Target sequence: MKILHIDSSPMLKHSSSRKLSQALVEALCQRFAQATIFHRDVGLTPPPHLREETFLALCGKAECENAQIQQEVNDIHAAIDELASCDVLIIGAPMINHSVSSGLKTWIDQVCQAGLTFRFTSAGAVGLLTDKPTFIVSTRGGIYCG

Starting binder: MSEFEKKVFELLKRLEELKKEILALAKSEKEKELYKVLYEFSKKGFEEAVKKRDEKGMEMYVNMLAISLGHIKELEEIEKEYQQ

Predicted structure:
């Protein structure tokens, strides 16, 4: 069993979503001793916003103009590949006013090339079209910093 | 019964209904064990929130299971379309 664990909180030690999603991953590992964990932190290391040059290169409608665009394409392919290879997706998703972190939103935009649809609603409910069971640890973190 | 106790009973009833629904969707013993872990994790967190009188935490754990159930139902609907 391959588990992809996404952390998306912009905070580290004050993040309830990081603690809870990690605890769920650990509970899964206790039940499934052969589980392999792949971890991606889009909160502390947010992917770059998907720009037109990168999108056109991904679609094959333009060549990569420079090394930065090539790196962005390579990183997006890696994110798609790791999502495609996993059996279970666990997302730590702190929510403020029914919004996800910018890092999580950008990661979703990048992997949408794999045919995913991902939404958050006012109730915190999520409509996600994936070929994998997806467990979302959604917390109302205190992102209000006064 | 107090308003808090009424909320605990309502949310607990919903949590147990969600357990029945998610386990019914398991297509293998491995999937059944996977969904049991999610339920047990949610139930433990709910119980801890009740002890702390944390109503937002109580709702959060119930909603975590409800959201996951929604995703599993969508997967099943897609699979049925491809098996036609």
């Amino acid at each position: 069993m391959k588990i992809l664990h996404i952390d998306s909180s912009p905070m580290l030690k004050h993040s309830s979503s990081r603690k809870l999603s990690q605890a769920l991953v650990e509970a899964l590992c206790q039940r499934f001793a052969q589980a392999t964990i792949f971890h991606r932190d889009v909160g502390l290391t947010p992917p770059p916003h998907l720009r037109e040059e990168t999108f056109l290169a991904l679609c094959g409608k333009a060549e990569c103009e420079n090394a930065q665009i090539q790196q962005e394409v390579n990183d997006i392919h890696a994110a798609i590949d790791e999502l495609a290879s996993c059996d279970v997706l666990i997302i730590g998703a702190p929510m403020i006013n029914h919004s996800v972190s910018s890092g999580l939103k950008t990661w979703i935009d990048q992997v949408c090339q794999a045919g995913l649809t991902f939404r958050f609603t006012s109730a915190g409910a999520v409509g996600l079209l994936t070929d994998k069971p997806t467990f979302i640890v959604s917390t109302r973190g205190g992102i209000y910093c006064g | 019964m107090s308003e808090f106790e009424k909320k605990v009973f309502e949310l607990l009833k919903r949590l147990e209904e969600l357990k029945k629904e998610i386990l019914a969707l398991a297509k293998s013993e491995k999937e059944k064990e996977l969904y049991k872990v999610l339920y047990e994790f949610s139930k433990k967190g709910f119980e801890e929130a009740v002890k702390k009188r944390d109503e937002k935490g109580m709702e959060m754990y119930v909603n975590m299971l409800a959201i996951s159930l929604g995703h599993i139902k969508e997967l099943e609907e897609i699979e049925k379309e491809y098996q036609q």

The target is an azoreductase type 1 family protein from Enterobacteriaceae, and the binder is an 84-residue helical minibinder. The site is largely hydrophobic. The binder's second helix lies against a target helix carrying Leu20, Ala23, Leu24, Ala27, Leu28 and Arg31, and reaches Phe32 and the strand residues Val88 and Phe135. Its third and fourth helices follow the target between Thr130 and Thr139. All structures and binding effects here are computed, and none has been measured.

Each round tests an edit against the parent sequence, meaning the best design up to that point.

Swapped into the parent sequence, Leu34Tyr is predicted to impair binding severely. The binder's Leu34, on the second helix, nestles among the target's Phe32, Val88, Pro133 and Phe135. With tyrosine there is no reliable placement of the binder, so new contacts can't be read. A long ring with a polar tip is probably too much for this greasy recess.

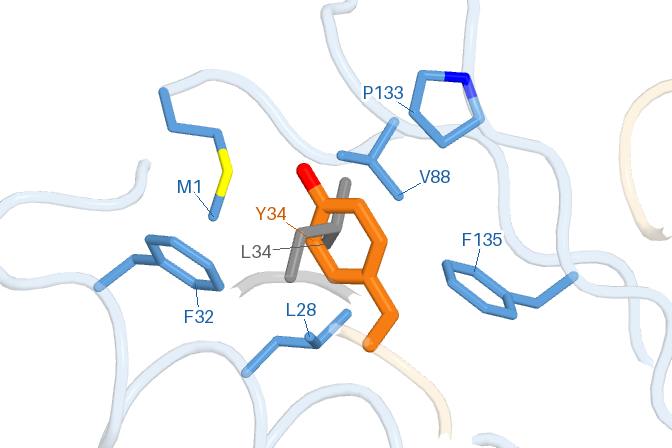
Leu34Tyr near the target's Phe32, Val88, Pro133 and Phe135, with the old side chain gray, the new one orange and target residues blue. These views use one predicted model apiece and draw its polar contacts as dashes; the description keeps to bonds found in a majority of the models.

The predicted affinity with Val37Ile trails the parent's by a wide margin. One turn along, valine rests on the target's Ala27, Leu28 and Arg31. Isoleucine keeps the latter two but trades Ala27 for Phe32. The helices may sit too close here to accept even an extra methylene.

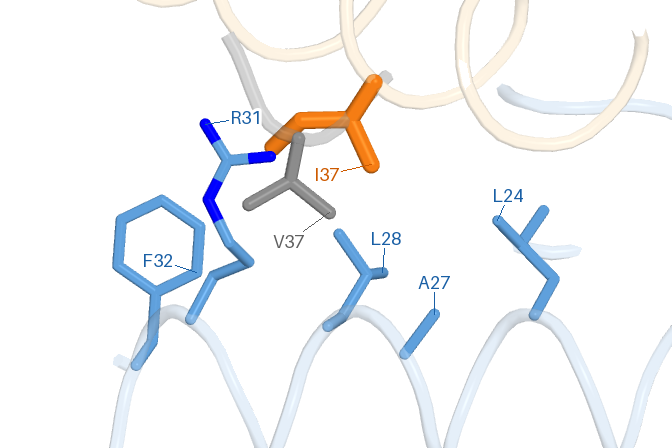
Val37Ile beside the target's Ala27, Leu28, Arg31 and Phe32.

Leu38Gln leaves the design a weaker predicted binder. Leucine, also on the second helix, touches the target's Leu24 and Phe135, while glutamine holds only Phe135. An amide is costly to bury without a hydrogen-bond partner, which likely adds to the lost packing.

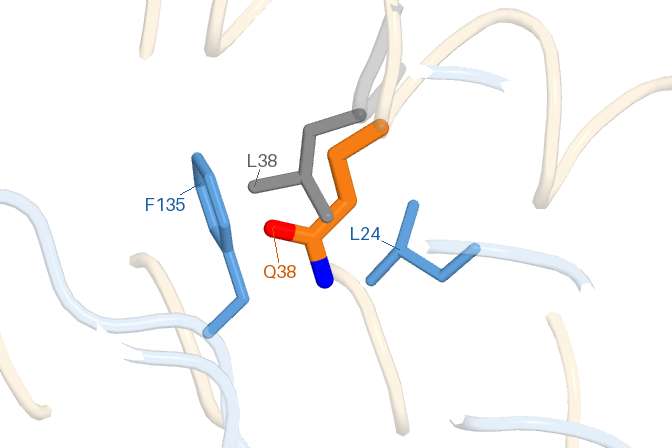
Leu38Gln with the target's Leu24 and Phe135.

Next comes Glu33Asp, and the computed affinity falls. The binder's glutamate forms a salt bridge with the target's Arg31 and leans on Phe32. Aspartate keeps the Phe32 contact but loses the bridge, presumably because the same charge on a shorter arm can't reach.

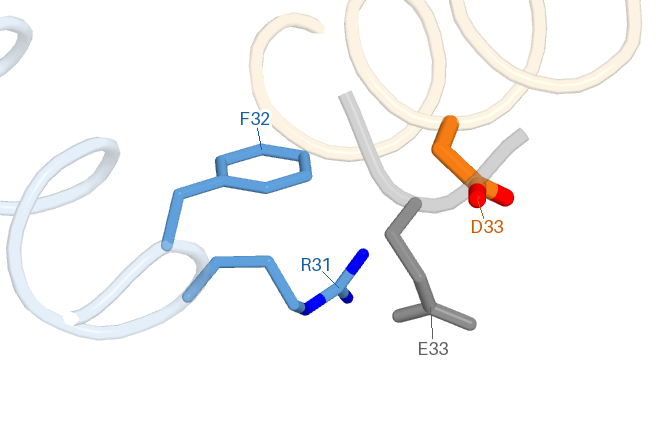
Glu33Asp next to the target's Arg31 and Phe32.

The outcome of His71Leu is a predicted loss of binding. From the loop after the third helix, either side chain touches the target's Thr134 and Ile136, but in the variant the binder's Ile67 loses hold of Ile136. The cost may lie with that neighbour, or histidine may better suit a partly polar spot. So far the starting design remains the parent.

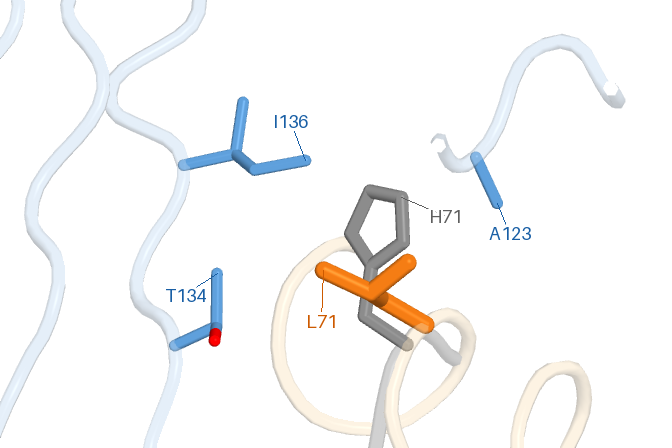
His71Leu by the target's Thr134 and Ile136, with the old binder overlaid on the new pose.

Within the binder, Ile78Val makes no real difference to modelled affinity. Isoleucine on the fourth helix has no consistent target contact, whereas valine meets the target's Thr130 as the binder shifts. That contact seems to be worth little, and the edit isn't kept.

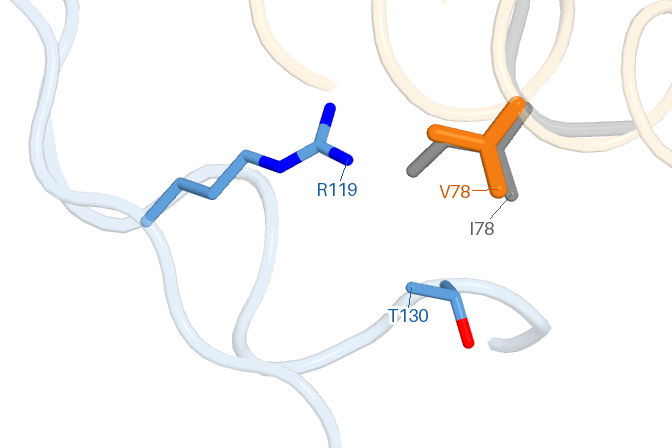
Ile78Val near the target's Thr130, with the old binder overlaid on the new pose.

Introducing Phe41Arg sharply impairs predicted binding. The phenylalanine, on the second helix, covers the target's Leu20, Ala23 and Leu24, and with arginine the complex has no dependable pose. A flexible, charged side chain is plausibly a poor cover for such a nonpolar patch.

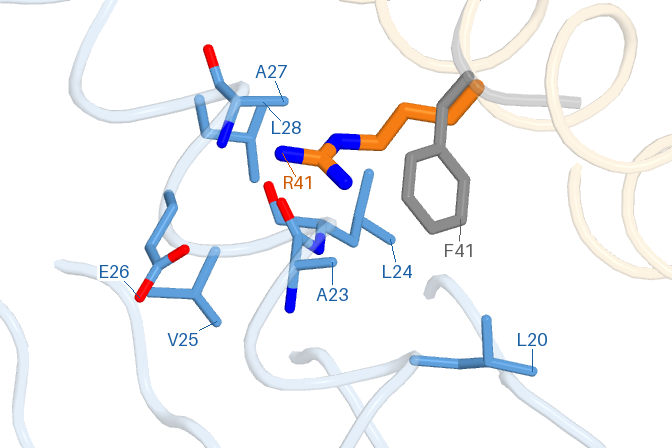
Phe41Arg near the target's Leu20, Ala23 and Leu24, with the variant overlaid on the earlier pose.

The computed affinity conferred by Ile72Val exceeds the parent's. Neither side chain at this loop position makes lasting contact with the target, so contacts don't explain the gain. The binder does settle differently, which suggests an indirect effect. Val72 joins the parent sequence.

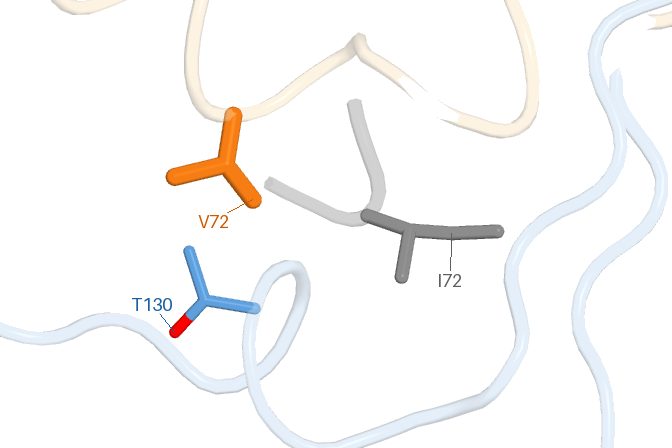
Ile72Val and the target's Thr130, with the old binder overlaid on the new pose.

Leu38Phe makes for a stronger predicted binder. The ring keeps leucine's contacts with the target's Leu24 and Phe135 and adds Val88, Ile90, Pro133 and Thr134. As the pose adjusts, the binder's Met64 gains Phe135, while its Tyr35 loses Phe135 and its Met60 loses Leu20. Together with the glutamine result, this suggests a hydrophobic pocket with room to spare. Phe38 is carried forward alongside Val72.

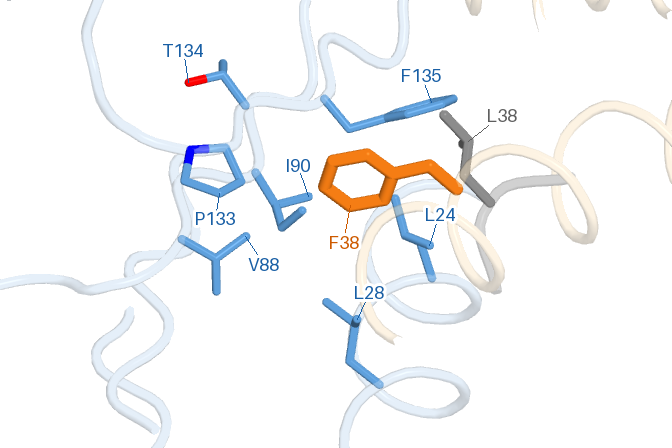
Leu38Phe among the target's Leu24, Val88, Ile90, Pro133, Thr134 and Phe135.

The same position is then changed by Phe38Met, and predicted affinity holds steady. The binder moves, and methionine retains only the target's Pro133 and Phe135, so the contacts alone would suggest a loss. Perhaps a long, nonpolar side chain is enough and aromaticity is optional. The parent keeps Phe38.

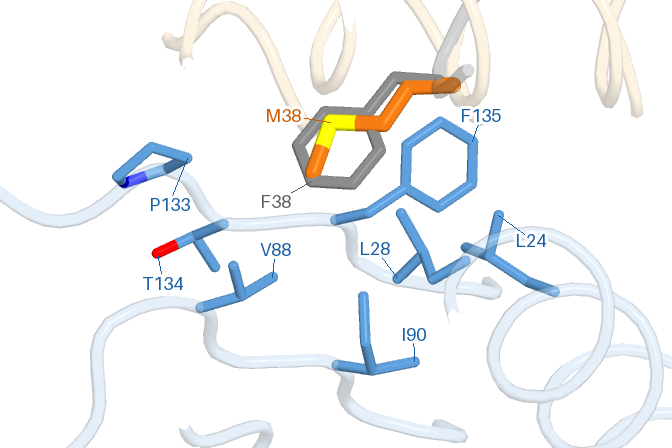
Phe38Met in the pocket lined by the target's Leu24, Val88, Pro133 and Phe135.

Ile67Tyr yields no real change in modelled binding. Isoleucine on the third helix sits against the target's Ile136, while tyrosine only grazes Ile136 and Ser138. Close packing here appears dispensable, and Ile67 stays.

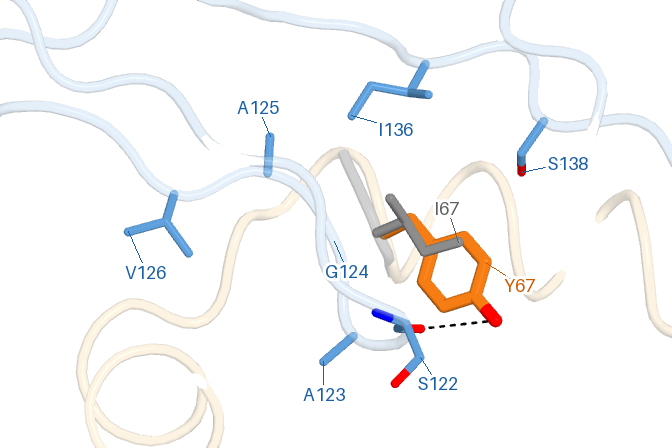
Ile67Tyr near the target's Ile136 and Ser138.

On the binder's fourth helix, Glu79His leaves predicted affinity about where it was. Glutamate touches the target's Ser122, and histidine, in a shifted pose, just brushes Thr130 and Asp131. With no salt bridge to lose, the charge probably matters little. The edit is dropped.

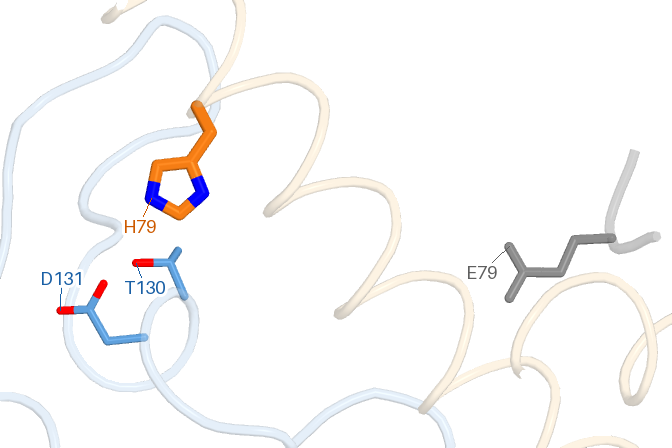
Glu79His by the target's Thr130 and Asp131, with the old binder overlaid on the new pose.

Placed in the parent sequence, Phe41His is predicted to impair binding. By now Phe41 touches the target's Phe135 as well as Leu20, Ala23 and Leu24. Histidine keeps all of these as the binder shifts, and even hydrogen-bonds to the Leu20 backbone. That bond apparently doesn't repay putting a smaller, more polar ring on a hydrophobic surface.

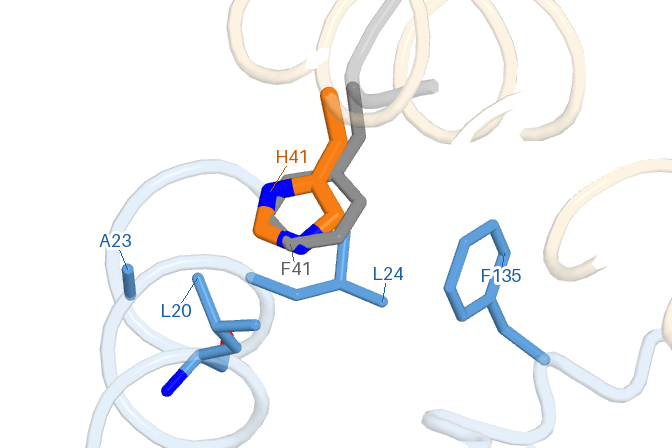
Phe41His against the target's Leu20, Ala23, Leu24 and Phe135.

The modelled affinity with Glu79Leu roughly equals the parent's. Leucine exchanges the target's Ser122 for Val126 and Thr130, and in the altered pose the binder's His71 picks up Ile136 and its Tyr82 picks up Phe120. Acidic, aromatic and aliphatic residues thus fare alike at 79, which looks peripheral. Glu79 remains.

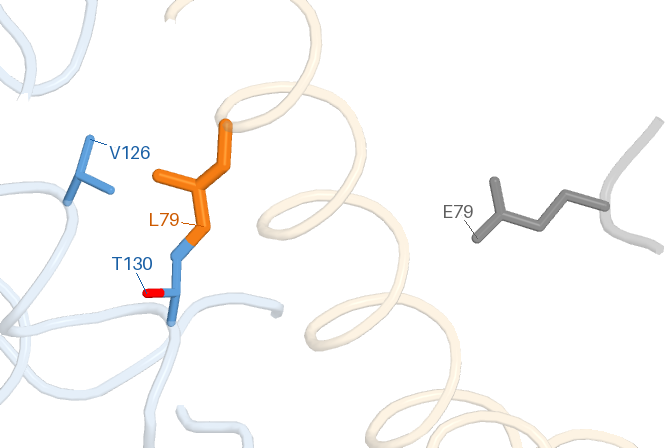
Glu79Leu near the target's Val126 and Thr130, with the old binder overlaid on the new pose.

Phe41Ile leaves the design a much weaker predicted binder. Isoleucine keeps the target's Leu24 and adds Ala27, but gives up Leu20, Ala23 and Phe135. The binder shifts, its Met64 reaching Leu20 and its Phe38 losing Ile90. Hydrophobicity alone seems insufficient. Since histidine suffers less than isoleucine or arginine, a flat ring probably matters too.

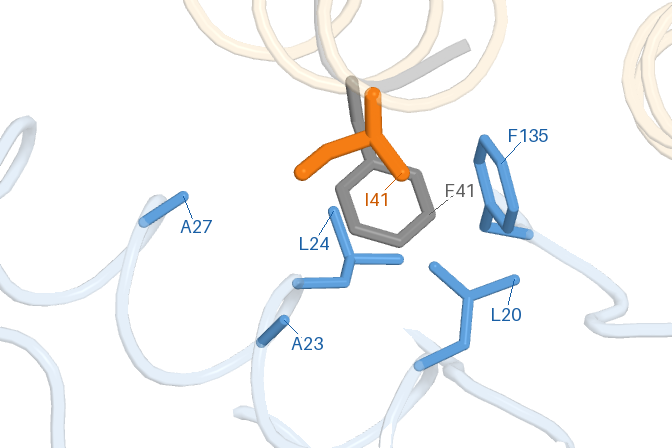
Phe41Ile with the target's Leu20, Ala23, Leu24, Ala27 and Phe135.

With Met60Gln on the third helix, computed affinity holds steady. Both side chains touch the target's Thr139, and glutamine adds a hydrogen bond to the Arg140 backbone. The bond may only offset the cost of stripping water from the amide, and Met60 is retained.

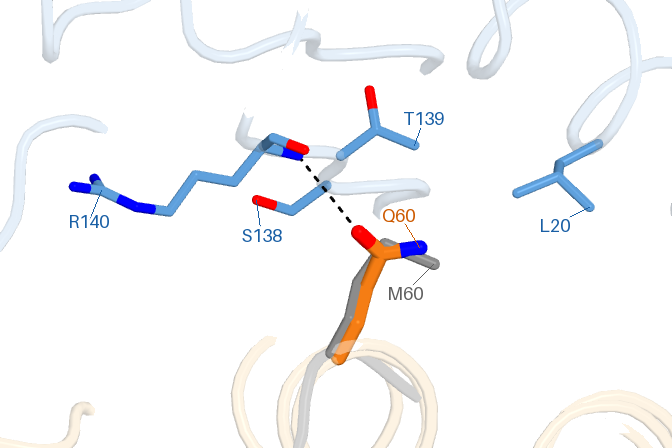
Met60Gln beside the target's Thr139 and Arg140.

The result of Lys30Leu is essentially unchanged predicted binding. Either residue, early in the second helix, lies against the target's Met1 and Phe32, so lysine probably contributes through its hydrocarbon stem. The pose shifts, with the binder's Tyr35 regaining Phe135, its Phe38 losing Ile90 and Thr134, and its Glu40 losing a salt bridge to Arg31. The parent keeps Lys30.

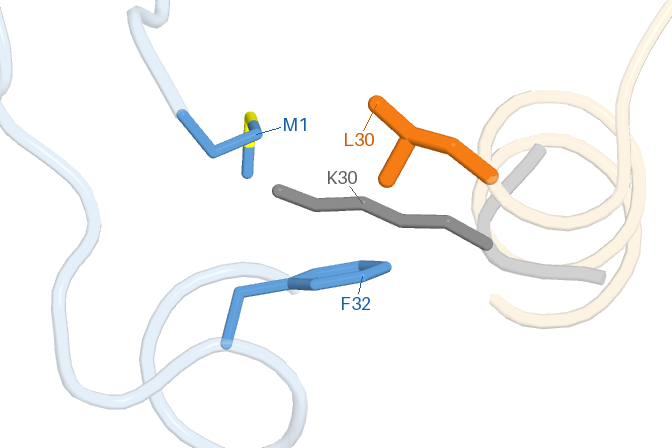
Lys30Leu against the target's Met1 and Phe32.

Within the binder, Leu34Val increases predicted affinity. Valine touches the same target residues as leucine does in this parent, namely Met1, Phe32, Val88 and Pro133, so the contacts offer no direct explanation. Given the tyrosine result, the recess may be tight, and a smaller side chain may fit more easily beside the binder's Phe38. Val34 is kept.

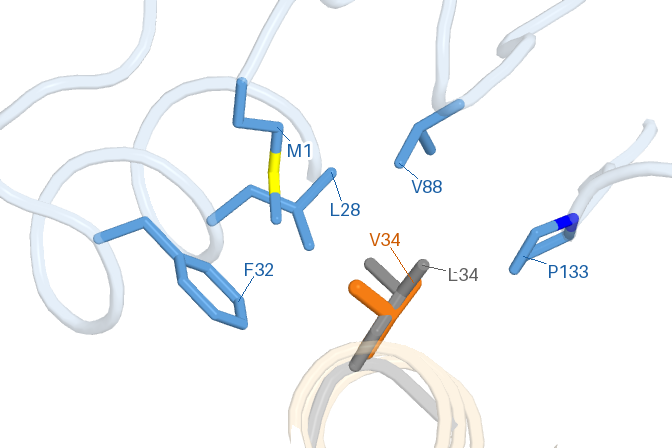
Leu34Val among the target's Met1, Phe32, Val88 and Pro133.

The best design overall is Leu34Val + Leu38Phe + Ile72Val, which has a confidently modelled interface and is predicted to bind far better than the start.

Final binder: MSEFEKKVFELLKRLEELKKEILALAKSEKEKEVYKVFYEFSKKGFEEAVKKRDEKGMEMYVNMLAISLGHVKELEEIEKEYQQ

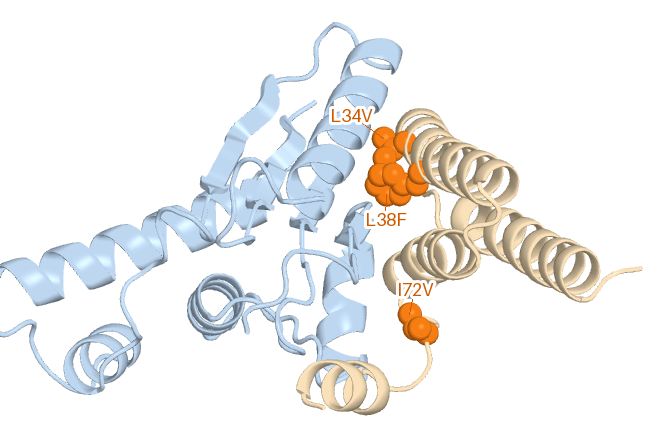
The whole final complex, with the target pale blue, the binder pale orange and the side chains that differ from the start as orange spheres.

The predictions favor an interface carried by the binder's second helix, with each side chain sized to its spot. They prefer a small hydrophobe at 34 against the target's Phe32, Val88 and Pro133, and valine at 37 against Ala27 and Leu28. Position 38 does best with phenylalanine or methionine beside the target's Phe135, and 41 with phenylalanine over Leu20, Ala23 and Leu24. At 33, glutamate has the reach to pair with the target's Arg31. In the loop after the third helix, histidine is favored at 71 and valine at 72, though the latter has no steady target contact.

Binder positions 30, 60, 67, 78 and 79 tolerate the edits tried, and extra contacts or hydrogen bonds there bring no predicted gain. The models argue against added bulk at 34 or 37, a shorter acid at 33, a polar amide at 38, leucine at 71, and a charged, polar or branched replacement for the ring at 41.